The surface this binder covers is made of short stretches of helix, the loops beside them and a little strand, with arginine and lysine side chains standing among valines, prolines and an isoleucine. It belongs to an intracellular sulfur oxidation protein of the DsrE/DsrF family, from Pseudomonadota. All structures and outcomes here are computed, and none is measured.

The target sequence: MTILRRWFAAILLSLLSCTAAQGAQKEEKVVYHVNDASNATAALRNIRNHLDASPQATIVLVAHGPGIDFLLDGAIDKQGTPYDVVVRELVKRGVSFRVCNNTLQGRNIDRQRVLPEAVIVPSGVAELSRLQAQEGYVYIKP

The starting design, an 89-residue minibinder: SLLKEIIIRILEAEIAEIKREDEEESAEESERLRRLEERIRRYRAAGDYRMAALVEAEYEYYFQALQERRAEYGDLQLPYYLRIMELRQ

Computed backbone of the complex, before any changes:
């Protein structure tokens, strides 16, 4: 009975140590704002470099207005490189890409045109505000 | 190199086949979504916002399912793109 009690106590202390350590560390959360597709390549490079330096960072990219263009089906950069390849790679690394629905509606763009890896949100600027004000995201504009 | 060009063309053919499969499987679902959008517009124009909300929920279910499957096809394409990019360096 004494050995079993020691095992239980050791397991419980181990679990408490894990949860306490996990809860004590501040999560790095960053939102990238893209309102112009001409900056998409730079934003994607910045995000890749950010993840290389801080692999535990939570990264969201929010696009609205002209900034959504690189997240539409068939989008290519000025060198002819498909954006969907880079976007897909970064999504697999945990990056969330968010597209403004108000922009889609205002530009009469079918929701099905948005890359399947991206998430459609009601309002890009509202999402930027919510992430910062309510979830503690640090704001970066490339 | 001629060998690199042949390999790239083979990889591009695999990507094209995956894209064709995705398009074939997506066609009927895309049409279903268009019909649901039309029903939503009709209910809203009639002022029946409760029925519009129910059809919107159905739309979102099928839209998410379609996009998840298309993303899976994108996952199938990624290794081929990465290999092509490596060969072109």
């Amino acid at each position: 009975m004494t050995i079993l009690r020691r095992w239980f106590a050791a397991i419980l202390l181990s679990l408490l140590s894990c949860t306490a350590a996990q809860g004590a560390q501040k999560e790095e959360k960053v939102v990238y704002h893209v309102n112009d597709a001409s900056n998409a390549t730079a934003a994607l490079r910045n995000i890749r470099n950010h993840l290389d330096a801080s692999p535990q960072a939570t990264i969201v990219l929010v696009a609205h207005g002209p900034g959504i263009d690189f997240l539409l089906d068939g989008a290519i950069d000025k060198q002819g490189t498909p954006y969907d390849v880079v976007v897909r790679e970064l999504v697999k690394r945990g990056v969330s890409f968010r597209v403004c629905n108000n922009t889609l509606q205002g530009r009469n763009i079918d929701r099905q045109r948005v890359l399947p890896e991206a998430v459609i949100v009601p309002s890009g600027v509202a999402e930027l505000s919510r992430l910062q004000a309510q979830e503690g995201y640090v704001y970066i504009k490339p | 190199s001629l060998l690199k060009e042949i390999i790239i063309r083979i990889l591009e053919a695999e990507i094209a086949e995956i894209k064709r499969e995705d398009e074939e499987e997506s066609a009927e679902e895309s049409e279903r979504l268009r019909r649901l959008e039309e029903r939503i517009r009709r209910y809203r124009a009639a002022g029946d916002y409760r029925m519009a909300a129910l059809v919107e929920a159905e739309y979102e279910y099928y839209f998410q399912a379609l996009q998840e499957r298309r993303a899976e096809y994108g996952d199938l394409q990624l290794p081929y793109y990465l290999r092509i990019m490596e060969l072109r360096q």

The binder's second helix runs from the target's R111 and I120, past P116, to R88, K92 and V85, while its first helix meets Q112. Each step makes one replacement in the running best.

What happens with E60W, which trades a second-helix glutamate, salt-bridged to the target's R111, for tryptophan? The replacement is predicted to boost binding and is carried forward. The indole lies against R111 and I120 of the target, while the binder's E37 and E56 now pair with R111 and its Y59 rests against it. The design probably gains buried surface while other acids take over the charge pairing.

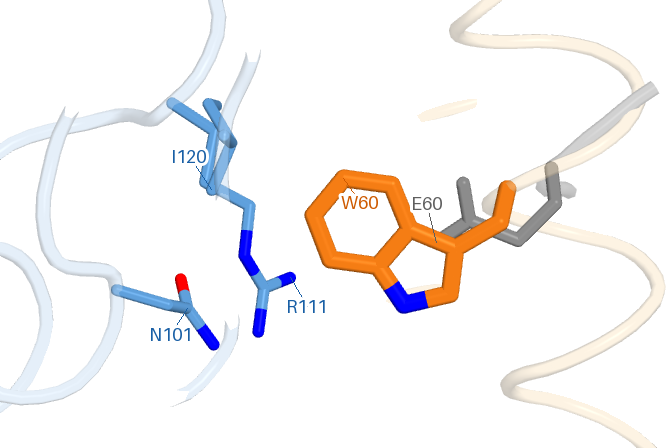
E60W beside the target's N101, R111 and I120, with the old side chain gray, the new one orange and target residues blue. Dashes in these pictures mark polar contacts in a single prediction; the discussion ignores those that don't recur across predictions.

How about R70Y, where the second-helix arginine hydrogen-bonds to the target's backbone at Q112 and leans on P116? Predicted binding is greatly diminished, and the running best stands. No reliable arrangement of the complex emerges. A stiff tyrosine presumably cannot reach that backbone as a flexible arginine does.

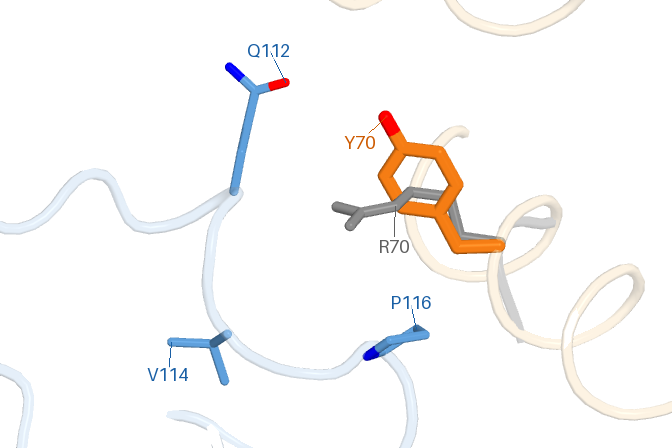
R70Y with the target's Q112, V114 and P116.

What of D22E, which lengthens a first-helix acid that has no consistent contact with the target? Predicted binding is essentially unchanged, so the replacement is not kept. The glutamate finds no lasting partner either. The binder is modelled in a different position, which the contacts do not explain.

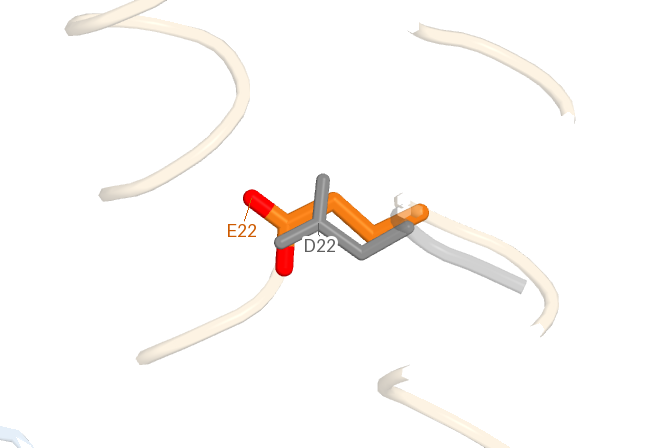
D22E, with the old binder laid onto the new pose and no target residue close enough to draw.

And the same lengthening in D75E, where the second-helix aspartate forms a salt bridge with the target's K92? This is predicted to boost binding, and it joins W60 in the running best. Glutamate keeps the bridge and also rests against the target's R88, so the extra methylene seems to add contact at no cost in charge.

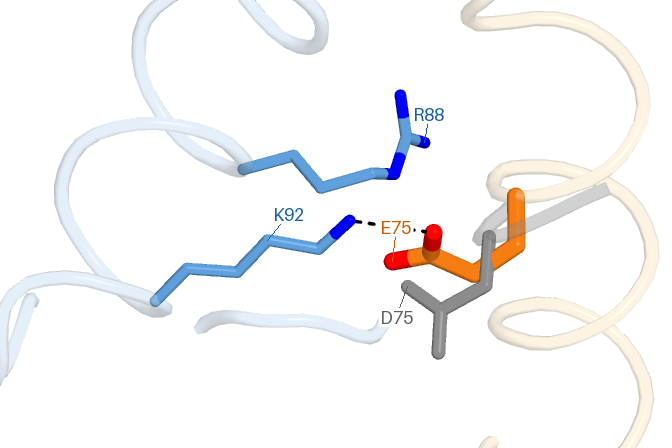
D75E with the target's R88 and K92.

What does M85W do, late in the second helix, where methionine only grazes the target's T81 and V85? It is predicted to diminish binding and is dropped. Tryptophan makes no lasting contact with the target, perhaps because its rigid ring cannot settle where the pliable methionine lies.

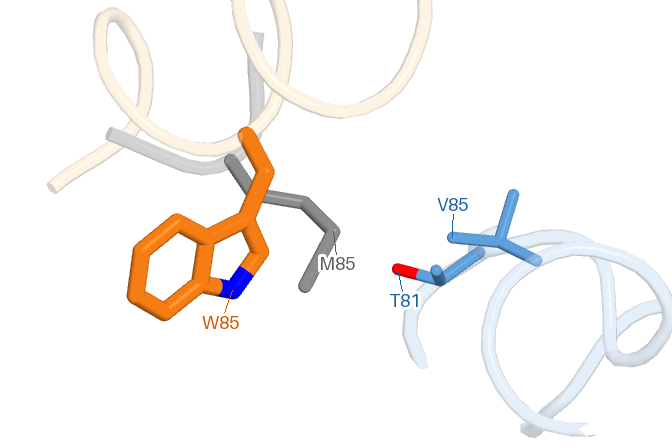
M85W with the target's T81 and V85.

Suppose we make S30Q, at a first-helix serine whose backbone and side chain both hydrogen-bond to the target's Q112? The replacement is predicted to diminish binding sharply and is set aside. The binder can no longer be placed with confidence. Glutamine can form hydrogen bonds too, but is probably too long for so close an approach.

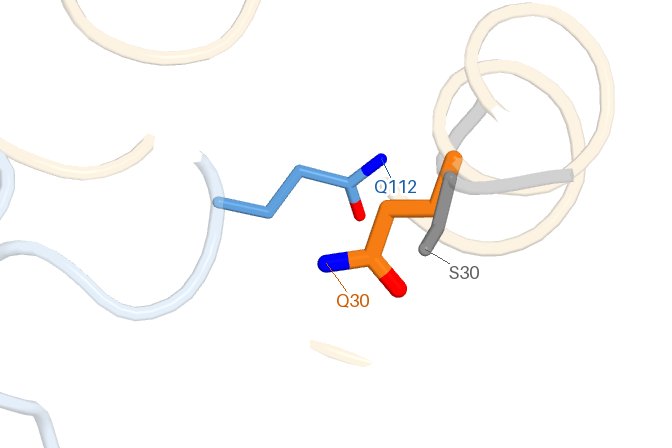
S30Q with the target's Q112.

What about F63Y, adding a hydroxyl to a second-helix ring that nestles among the target's R111, Q112 and I120? Expected binding is much diminished, and phenylalanine stays. The model finds no dependable fit, which suggests a snug site with no room or partner for the hydroxyl.

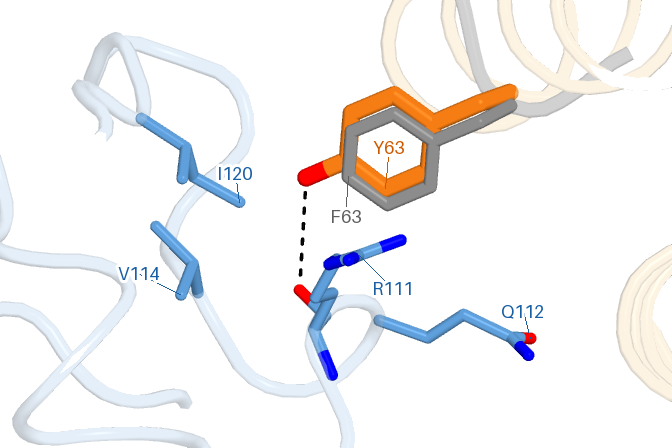
F63Y with the target's R111, Q112, V114 and I120.

How does G74Q fare, giving a side chain to a second-helix glycine whose backbone hydrogen-bonds to the target's R88? It is predicted to diminish binding and is not retained. The glutamine touches the target's P116, and the binder's L78 and M85 meet the target's V85 and T81, respectively, but the backbone bond disappears. A side chain here may keep R88 from approaching the helix.

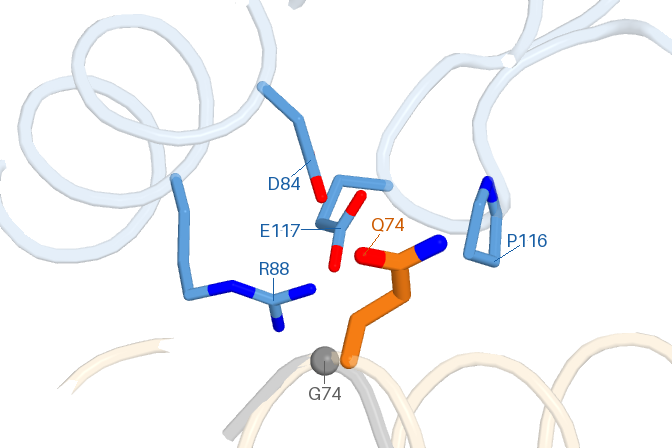
G74Q with the target's D84, R88, P116 and E117.

What would you expect of E37L, at a first-helix glutamate that pairs with the target's R111 but also lies near its like-charged D110? Binding is predicted to diminish steeply, leaving the running best as it is. No trustworthy complex is modelled. The salt bridge apparently matters more than any relief from repulsion.

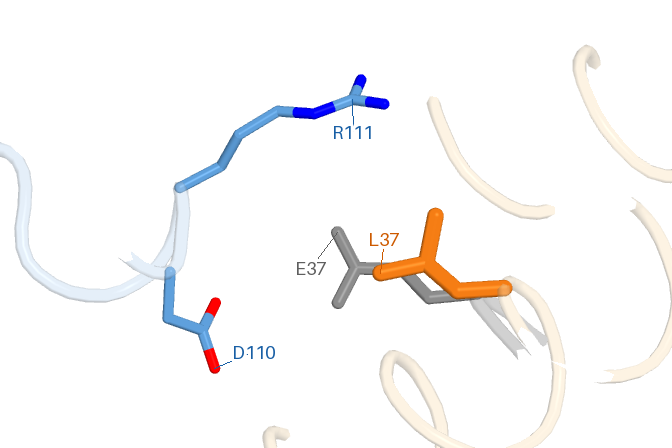
E37L, laid onto the earlier design's pose, with the target's D110 and R111.

And A71E, where a small second-helix alanine sits against the target's P116? This is predicted to diminish binding greatly and is discarded. Glutamate still touches P116 and now reaches the target's E117 as well. Bringing acid against acid in a close-fitting spot is the likely cost.

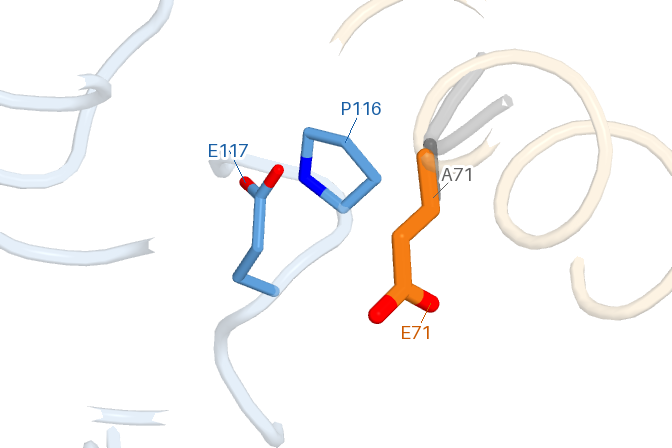
A71E with the target's P116 and E117.

What follows from L78K, at a second-helix leucine lying along the target's R88? Predicted binding is severely diminished, so leucine remains. The binder's placement becomes uncertain, plausibly because lysine brings a full positive charge close to the target's R88 and K92.

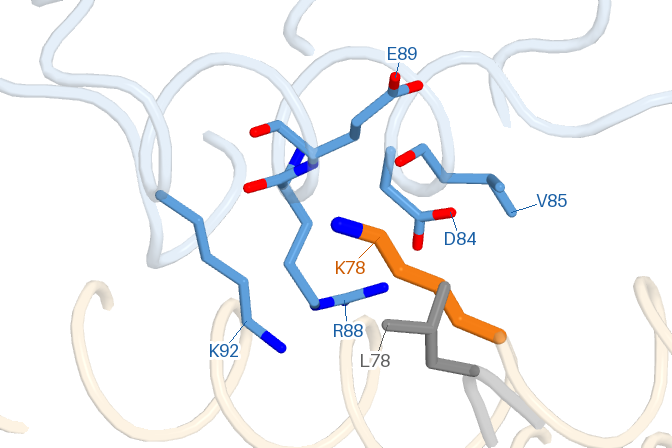
L78K, laid onto the earlier design's pose, with the target's D84, V85, R88, E89 and K92.

What if F63E puts an acid in place of the ring that touches the target's R111, Q112 and I120? The replacement is predicted to diminish binding heavily and is left behind. No credible docking results. Although R111 offers an opposite charge, the site seems to need the broad nonpolar face of phenylalanine.

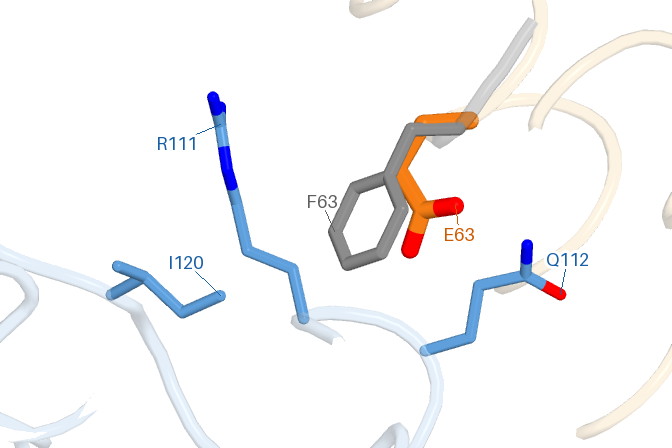
F63E, laid onto the earlier design's pose, with the target's R111, Q112 and I120.

How about E56S, exchanging a second-helix glutamate, salt-bridged to the target's R111, for serine? Expected binding diminishes sharply, and the glutamate is retained. The complex cannot be modelled reliably. Serine lacks both charge and reach, and taken with E37L this suggests that R111 needs both binder acids.

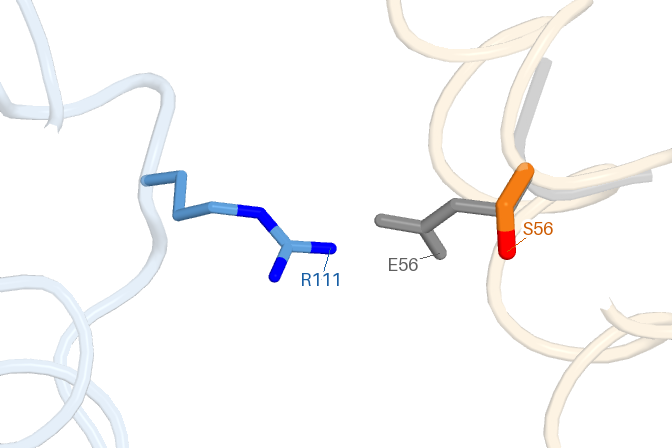
E56S with the target's R111.

What does S30D do to the serine that hydrogen-bonds with the target's Q112? It is predicted to diminish binding by a wide margin and is not adopted. The binder has no well-defined position. Aspartate is shorter than glutamine but still larger than serine, and it has no hydroxyl to donate a hydrogen bond, so both size and bonding may matter.

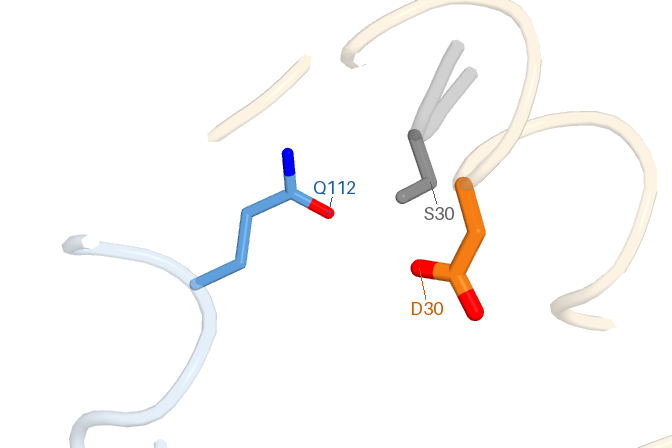
S30D with the target's Q112.

And G74W, placing an indole on the glycine whose backbone bonds to the target's R88? Predicted binding is greatly diminished, and glycine stays. Tryptophan lies against the target's D84 and R88, and the binder's L66 and M85 touch the target's Q112 and T81, respectively. Yet the backbone bond is lost, as with glutamine, and the larger penalty is consistent with crowding.

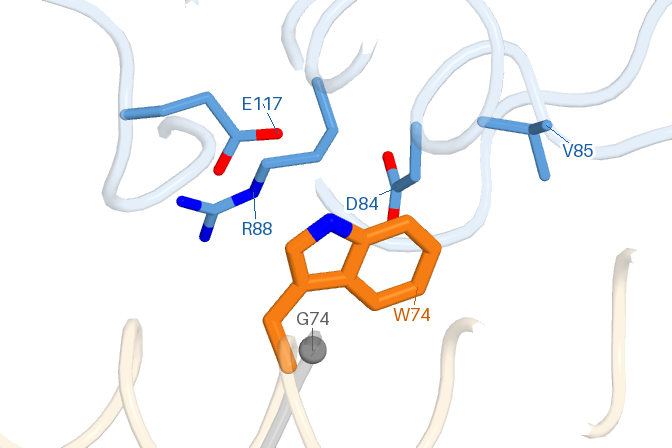
G74W with the target's D84, V85, R88 and E117.

What about F63I, which swaps the ring among the target's R111, Q112 and I120 for a branched nonpolar side chain? This is predicted to diminish binding strongly and is passed over. Isoleucine reaches only I120, and the binder shifts: its Y59 and W60 meet the target's N101, and W60 also meets V121. The binder's S30 loses its backbone bond to Q112, and Y59 leaves R111. The ring's shape, beyond its greasiness, appears to hold the binder in register.

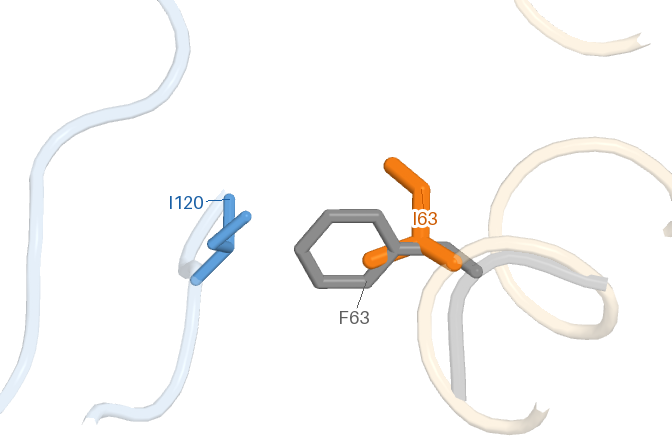
F63I, with the old binder laid onto the new pose, beside the target's I120.

How does L78H fare, putting an imidazole where leucine lies along the target's R88? It is predicted to boost binding greatly and becomes part of the running best. Histidine rests against the target's V85 and R88 and hydrogen-bonds to R88. Unlike lysine it is mostly neutral, so it can probably accept a bond from arginine while offering a flat face for contact.

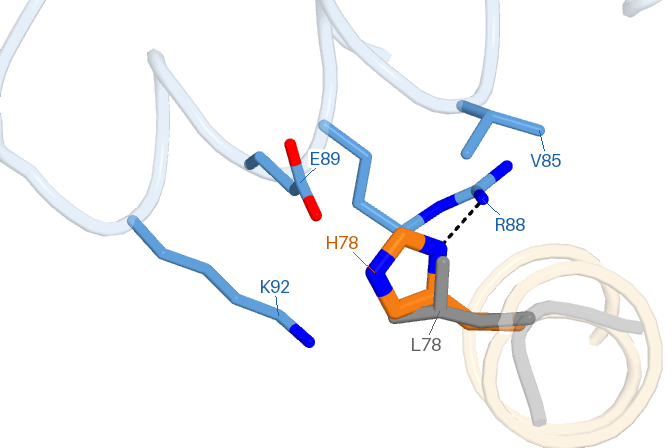
L78H with the target's V85, R88, E89 and K92.

The best design overall carries E60W/D75E/L78H. Its interface is modelled with confidence, and it is predicted to bind far better than the start.

Its sequence: SLLKEIIIRILEAEIAEIKREDEEESAEESERLRRLEERIRRYRAAGDYRMAALVEAEYWYYFQALQERRAEYGELQHPYYLRIMELRQ

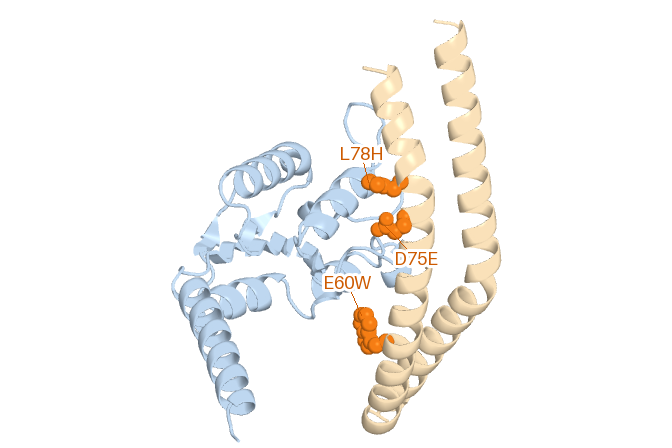
The whole final complex, with the target pale blue, the binder pale orange and the side chains that differ from the start as orange spheres.

What, then, does this target want? Around its R111 and I120, the predictions favor tryptophan at binder position 60 and phenylalanine at 63, with glutamates at 37 and 56 to pair with the arginine. At the target's Q112 and P116, they favor serine at 30, arginine at 70 and a small alanine at 71. Along the helix bearing its V85, R88 and K92, they favor glutamate at 75 and a hydrogen-bonding histidine at 78.

They disfavor removing the acids that serve R111, trading the binder's F63 even for a close relative, enlarging positions 30, 74 or 85, and placing like charges near the target's E117 or R88. In these models, a larger side chain pays off where it adds contact while the neighboring charge pairs and hydrogen bonds stay satisfied.